Client: An isoleucine sits on a strand among polar and charged neighbours at this site on the Rho termination factor N-terminal domain-containing protein from Anaerostipes.

The target sequence: MVIMRLANIEREVPEDQVSRFRAKGYHIVGGSAENTEEKVSLAELKLEELKAMAKERGLQNYSSCNKEELLARLAGEADDGC

The starting minibinder, 94 residues long: SEESAADIVEDILVKVGISLIDEMEKMVKKGASKKELLKYYRMAVKMFDKIANDFIKFFSPKIRIRLRKLQRQIKRSMLRNFLRLKAIIEKRNQ

Predicted complex (target, then binder):
């Protein structure tokens, strides 16, 4: 799996499909690099702000989550209860 | 085929995500406040999830897993861009 970008959207693409996605206008972005700046910025949000984001996203049982659990769920984990 | 329909849905969802993020960028260029950007971001995520869920529900379990993975990746990009734009507003207000 490689990460490819179209405009402002990033997605994972199987390596054998890279040519197909290049034809659609995607380009390869740095490998499995973590988005460290975004993780730091998200970590600076207050717990209440993270809970509001979880509520707006329809996550369940977010009120009992600590900050680290909410960060993981908001970063792309689906409906994982705390 | 179901796989061809899924490819079309993926393209639609990506384009919807791009449009929602482009609108956030437009709001910031026009001088939107952090509160206005947050309100829009919340609405955009709800609308995107509704659109995605309405498409995904018609697919087999294996295809639904694939499409929900893309749904999560698009929402991650929306969050990343919201945070970037929020930081721009905060710097502008210094």
């Amino acid at each position: 799996m490689v990460i490819m970008r179209l405009a402002n959207i990033e997605r994972e693409v199987p390596e054998d499909q890279v040519s197909r996605f290049r034809a659609k206008g995607y380009h390869i972005v740095g490998g499995s690099a973590e988005n460290t700046e975004e993780k730091v910025s998200l970590a600076e949000l207050k717990l209440e702000e993270l809970k509001a984001m979880a509520k707006e996203r329809g996550l369940q049982n977010y009120s009992s989550c600590n900050k680290e659990e909410l960060l993981a769920r908001l970063a792309g984990e689906a409906d994982d209860g705390c | 085929s179901e796989e061809s329909a899924a490819d079309i849905v993926e393209d639609i969802l990506v384009k919807v995500g791009i449009s929602l993020i482009d609108e956030m960028e437009k709001m910031v260029k026009k001088g939107a406040s952090k509160k206005e950007l947050l309100k829009y971001y919340r609405m955009a995520v709800k609308m995107f999830d509704k659109i995605a869920n309405d498409f995904i529900k018609f697919f087999s379990p294996k295809i639904r897993i694939r499409l929900r993975k893309l749904q999560r990746q698009i929402k991650r990009s929306m969050l990343r861009n919201f945070l970037r734009l929020k930081a721009i507003i905060e710097k502008r207000n210094q």

How do they meet?

Consultant: The binder's first and third helices gather around that isoleucine, target I9, flanked by hydrogen bonds and salt bridges. All structures and outcomes here are model predictions, not measurements. Each trial alters the incumbent, the best design so far, and residues are the binder's unless marked as the target's.

Client: What do G17→A and K46→R do?

Consultant: By the model, binding is about as likely as before. Alanine adds a methyl against target I9, which glycine only grazes, and the pose shifts. Position 46 has no steady partner either way.

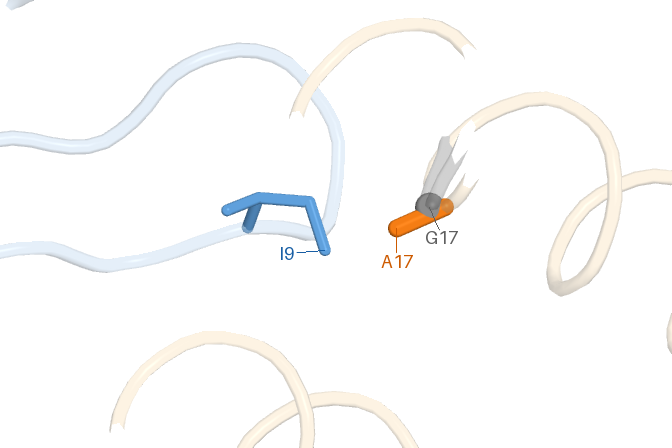
G17→A by target I9, with the old binder overlaid on the new pose; old side chains are gray, new ones orange and target residues blue. Dashes in these pictures mark polar contacts in a single prediction; the text follows the consensus of the predictions, so the two can differ.

Client: And E10→K with I18→V?

Consultant: That is expected to be a far weaker binder, with no reliable pose. Lysine puts a positive charge where E10 pairs with target R11, and valine shortens the side chain covering target L6, A7 and I9. Either could be responsible.

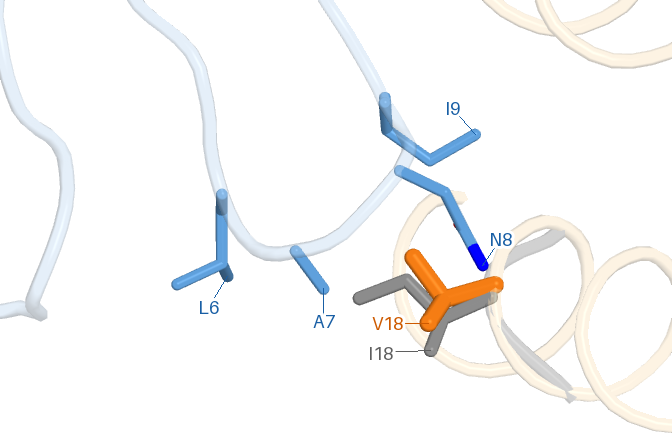
I18→V overlaid on the earlier pose, near target L6, A7 and I9.

Client: What about K46→P and R76→H?

Consultant: Predicted binding is essentially unchanged. Neither original residue holds the target steadily, and H76 merely brushes target E38 and R57.

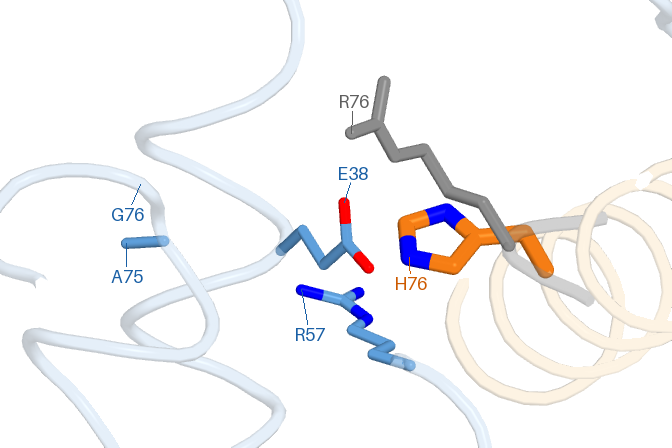
R76→H near target E38 and R57.

Client: How about R42→L with K86→R?

Consultant: This is more likely to bind, by the model, and becomes the incumbent. Two idle positions engage the target's helical region as the pose shifts. L42 nestles against target A52, M53 and E56, while R86 lies against target L45 and pairs with target E49. L83 also reaches target L45. The nonpolar contact and the charge pair may both help.

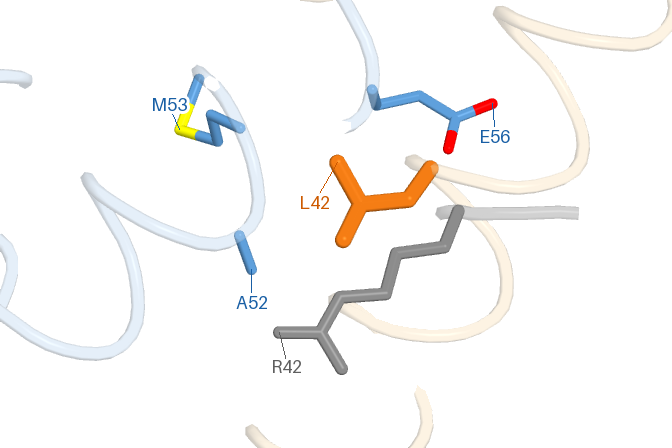
R42→L with target A52, M53 and E56.

Client: D11→W and L70→M?

Consultant: The model makes binding less likely. Tryptophan gives up the salt bridge to target K24 and finds no replacement, while methionine still meets target R11 as leucine does. The lost charge pair is a plausible cause, though other contacts rearrange too.

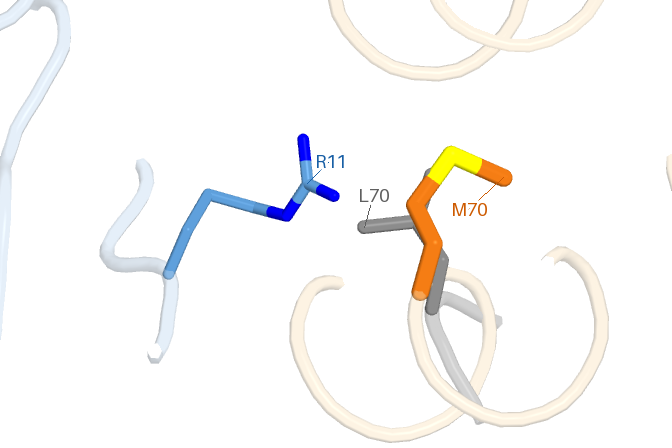
L70→M beside target R11.

Client: What comes of Y41→F and L79→V?

Consultant: An equally strong binder is expected, roughly, so the incumbent stays. Position 41 remains marginal, and V79 settles against target S41. F82 gains contact with target L45 and E49, but R86 leaves target L45, perhaps an even trade.

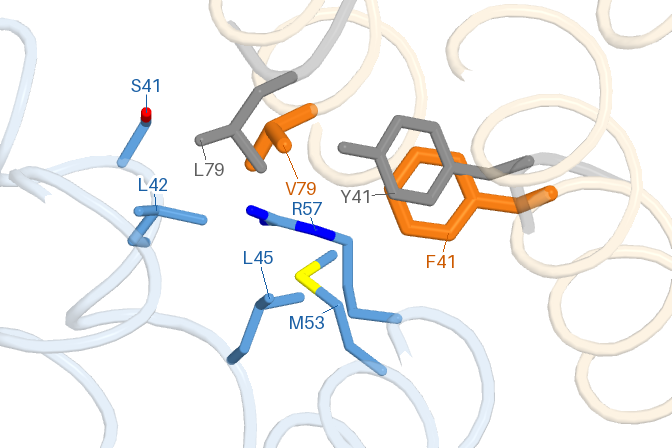
L79→V and Y41→F with target S41, L45, M53 and R57.

Client: And L70→P plus R80→H?

Consultant: Expect a weaker binder. Proline nearly loses target R11 and can distort a helix. Histidine hydrogen-bonds to target E38, but lacks arginine's salt bridges to target E10 and E38.

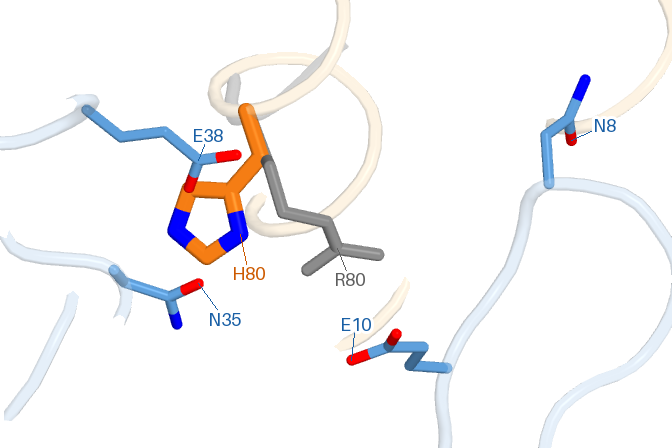
R80→H near target E10 and E38.

Client: Suppose we combine D11→E, Q73→R, R76→L and F82→H.

Consultant: Binding becomes far less likely, by the model, and the pose is uncertain. In the incumbent, Q73 hydrogen-bonds to the backbone of target E12 and D11 pairs with target K24. R76 and F82 hardly engage, so suspicion falls on positions 11 and 73.

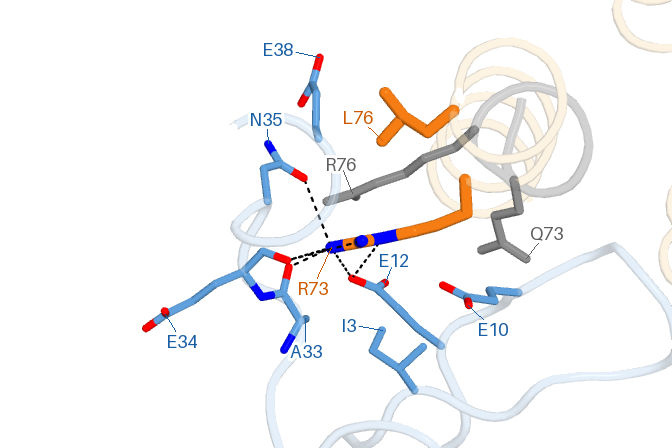
Q73→R and R76→L near target E10, E12 and E38.

Client: What of Q73→H with R86→Y?

Consultant: A much weaker binder is predicted, without a dependable placement. Histidine may miss glutamine's backbone bond, and tyrosine cannot form the salt bridge to target E49.

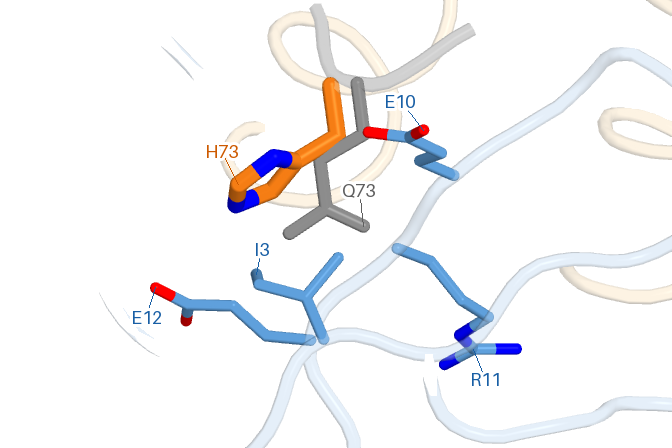
Q73→H beside target E10, R11 and E12.

Client: L42→V and R76→H?

Consultant: The pair is less likely to bind, by the model. Valine loses leucine's contacts with target A52, M53 and E56, and position 76 loses a faint touch on target E38. Since R76→H was tolerated earlier, valine's shorter reach is the likelier cause.

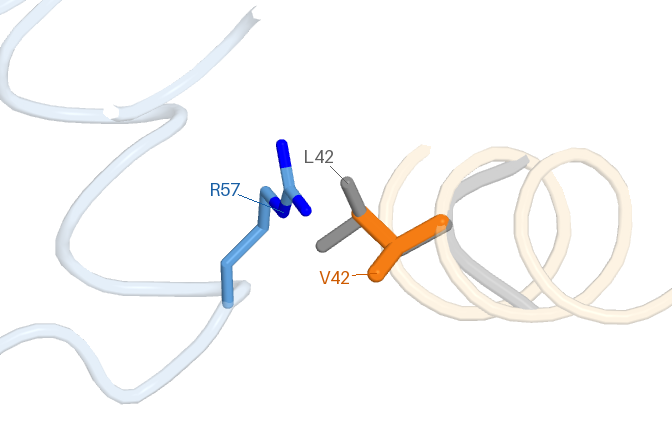
L42→V near target R57, with the old binder overlaid on the new pose.

Client: How do D11→E, L38→F, R80→Y and R86→Q fare?

Consultant: They are expected to give a weaker binder, whose pose is unresolved. Both arginines that pair with target glutamates disappear, a bulkier ring replaces L38 beside target E49 and M53, and the partner of target K24 lengthens. These effects cannot be separated.

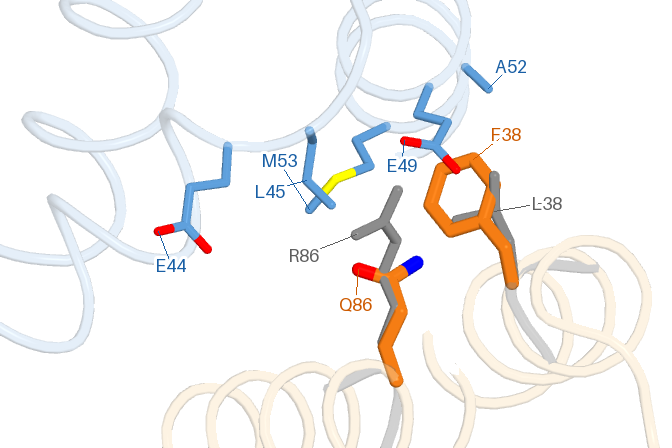
L38→F and R86→Q overlaid on the earlier pose, near target L45, E49 and M53.

Client: And Q73→K with R80→H?

Consultant: By the model, this is far less likely to bind, and no trustworthy pose emerges. The bond to target E12's backbone and the bridges to target E10 and E38 are all at risk. Each Q73 replacement has fared very poorly, though always alongside other substitutions.

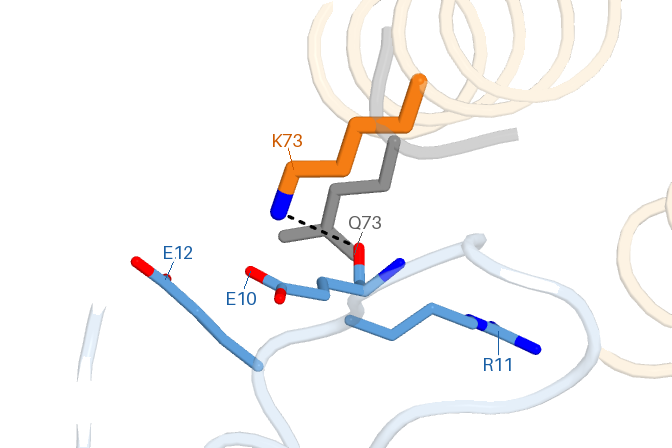
Q73→K with target E10, R11 and E12.

Client: What about G17→A, I21→V, D22→N and K46→R?

Consultant: A stronger binder is expected, and all four enter the incumbent. A17 rests against target I9, V21 and N22 preserve the contacts with target N8, and R46 forms a salt bridge with target E56, which lysine only skims. G17→A and K46→R made no difference earlier, so the gain may come from positions 21 and 22, or from the second helix now lying within reach of target E56.

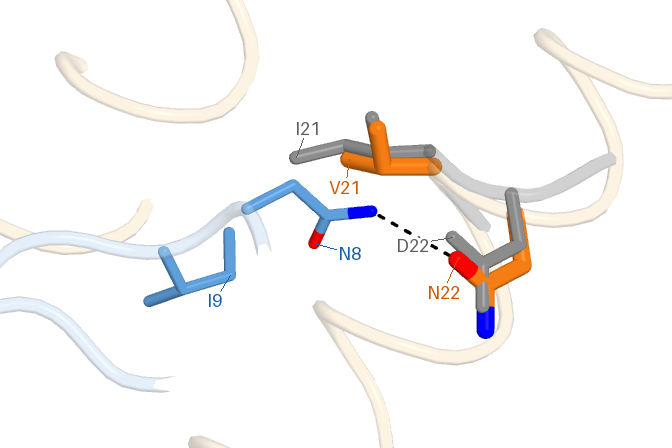
I21→V and D22→N beside target N8 and I9.

Client: A17→Q and S77→A?

Consultant: Binding is far less likely, by the model, which cannot place the binder with confidence. Both original residues touch target I9. Glutamine may crowd it, while alanine lacks the hydroxyl for bonding to target E10's backbone.

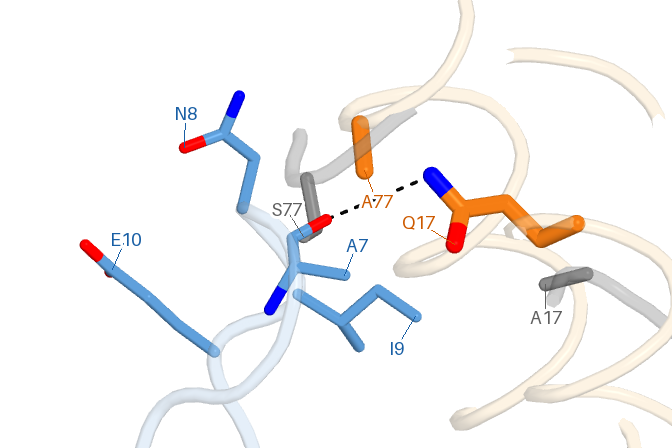
S77→A and A17→Q around target I9 and E10.

Client: What happens with V21→Q and I74→A?

Consultant: The prediction is a far weaker binder. Q21 still contacts target N8, but alanine scarcely reaches target I9, probably leaving a gap where I74 sat. Hydrogen bonds from N22 to target N8 and from Q73 to target E12's side chain also go.

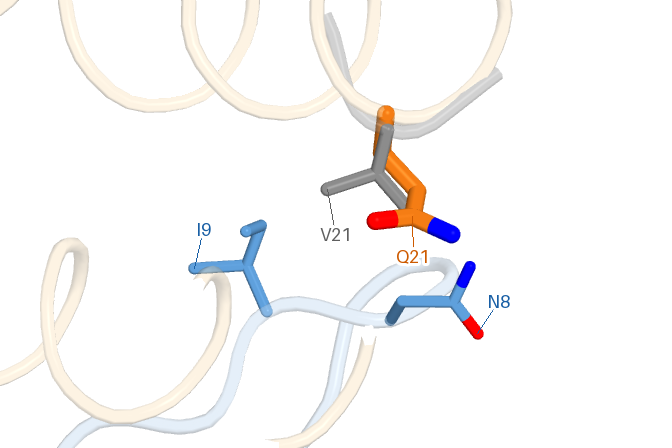
V21→Q near target N8 and I9.

Client: And K26→R with K62→S?

Consultant: Modelled binding stays about level, so neither is kept. Neither position engages the target steadily, before or after.

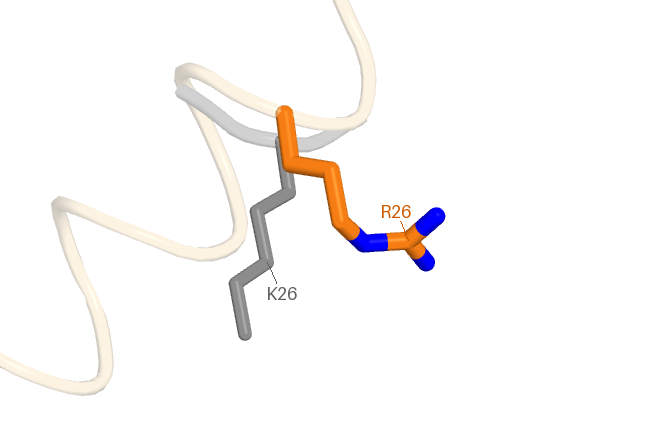
K26→R, with no target residue near enough to draw.

Client: How about L42→Y and L70→H?

Consultant: That should be a weaker binder, according to the model. Tyrosine meets target M53 and R57, leaving target A52 and E56, and R46 loses its salt bridge. The ring may be too bulky there, although H70, still against target R11, could contribute.

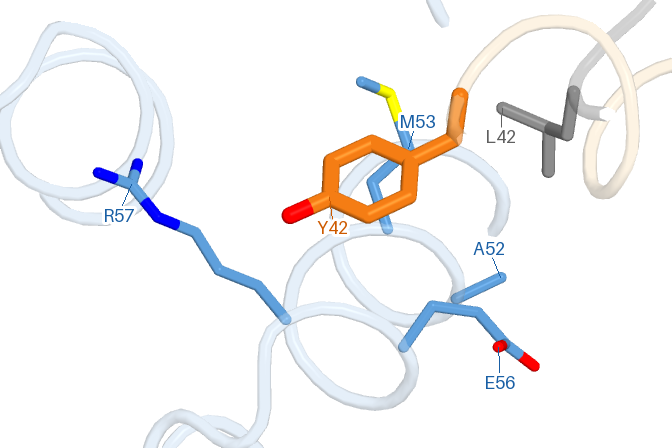
L42→Y with target A52, M53, E56 and R57.

Client: V21→N together with N81→T?

Consultant: The model finds it less likely to bind. N21 keeps contact with target N8 and adds a bond to its backbone, but threonine loses N81's bond to that same backbone. The new bond apparently does not compensate.

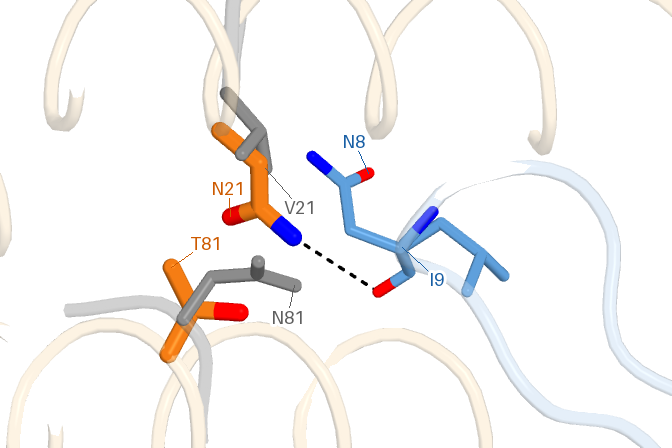
V21→N and N81→T beside target N8 and I9.

Client: What do I8→A and K34→S give?

Consultant: A design far more likely to bind, by the model, and the new incumbent. Neither position holds the target before or after, so direct contacts do not explain it. Elsewhere, L79 gains target V40, S41 and L45, while L83 leaves target S41 and R86 leaves target L45, suggesting that the third helix resettles.

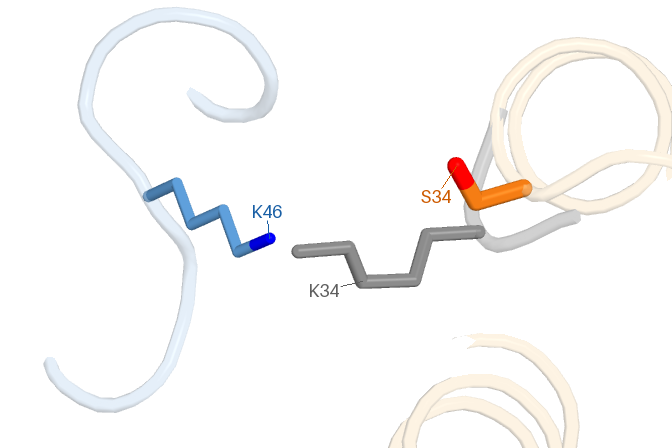
K34→S near target K46.

Client: Which design is best overall?

Consultant: That one, expected to be a far stronger binder than the start. It carries I8→A, G17→A, I21→V, D22→N, K34→S, R42→L, K46→R and K86→R.

Its sequence: SEESAADAVEDILVKVAISLVNEMEKMVKKGASSKELLKYYLMAVRMFDKIANDFIKFFSPKIRIRLRKLQRQIKRSMLRNFLRLRAIIEKRNQ

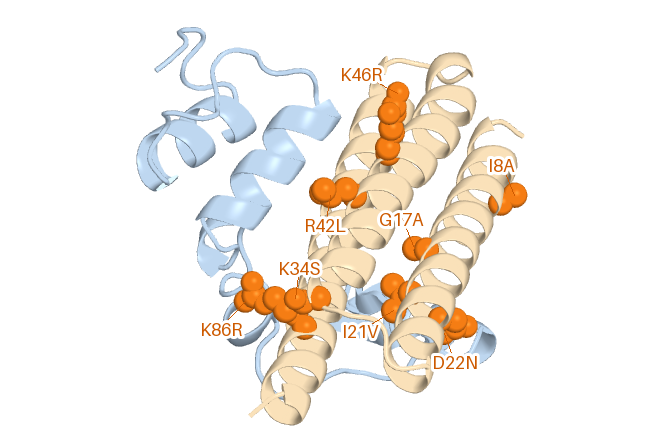
The final complex, target pale blue and binder pale orange, with side chains that differ from the start as orange spheres.

Client: So what does this target want?

Consultant: The predictions favor a snug nonpolar cover for target I9, from V14, A17, I18 and I74. Beside it, they favor neutral hydrogen-bonding side chains: Q73, S77 and N81 reach the backbone of target E12, E10 and N8 respectively. Complementary charges surround these, with D7, E10 and D11 facing target R20, R11 and K24, and R46, R80 and R86 facing target E56, E10 and E49.

On the target's helical region, they favor leucine at 42 over valine or tyrosine, with L38, L79, F82 and L83 extending the nonpolar contact. Because substitutions came in groups, individual preferences remain inferences. Still, the predictions argue against shrinking I18 or I74, enlarging A17, replacing the backbone-bonding residues, removing paired charges, or putting proline in the third helix's binding face.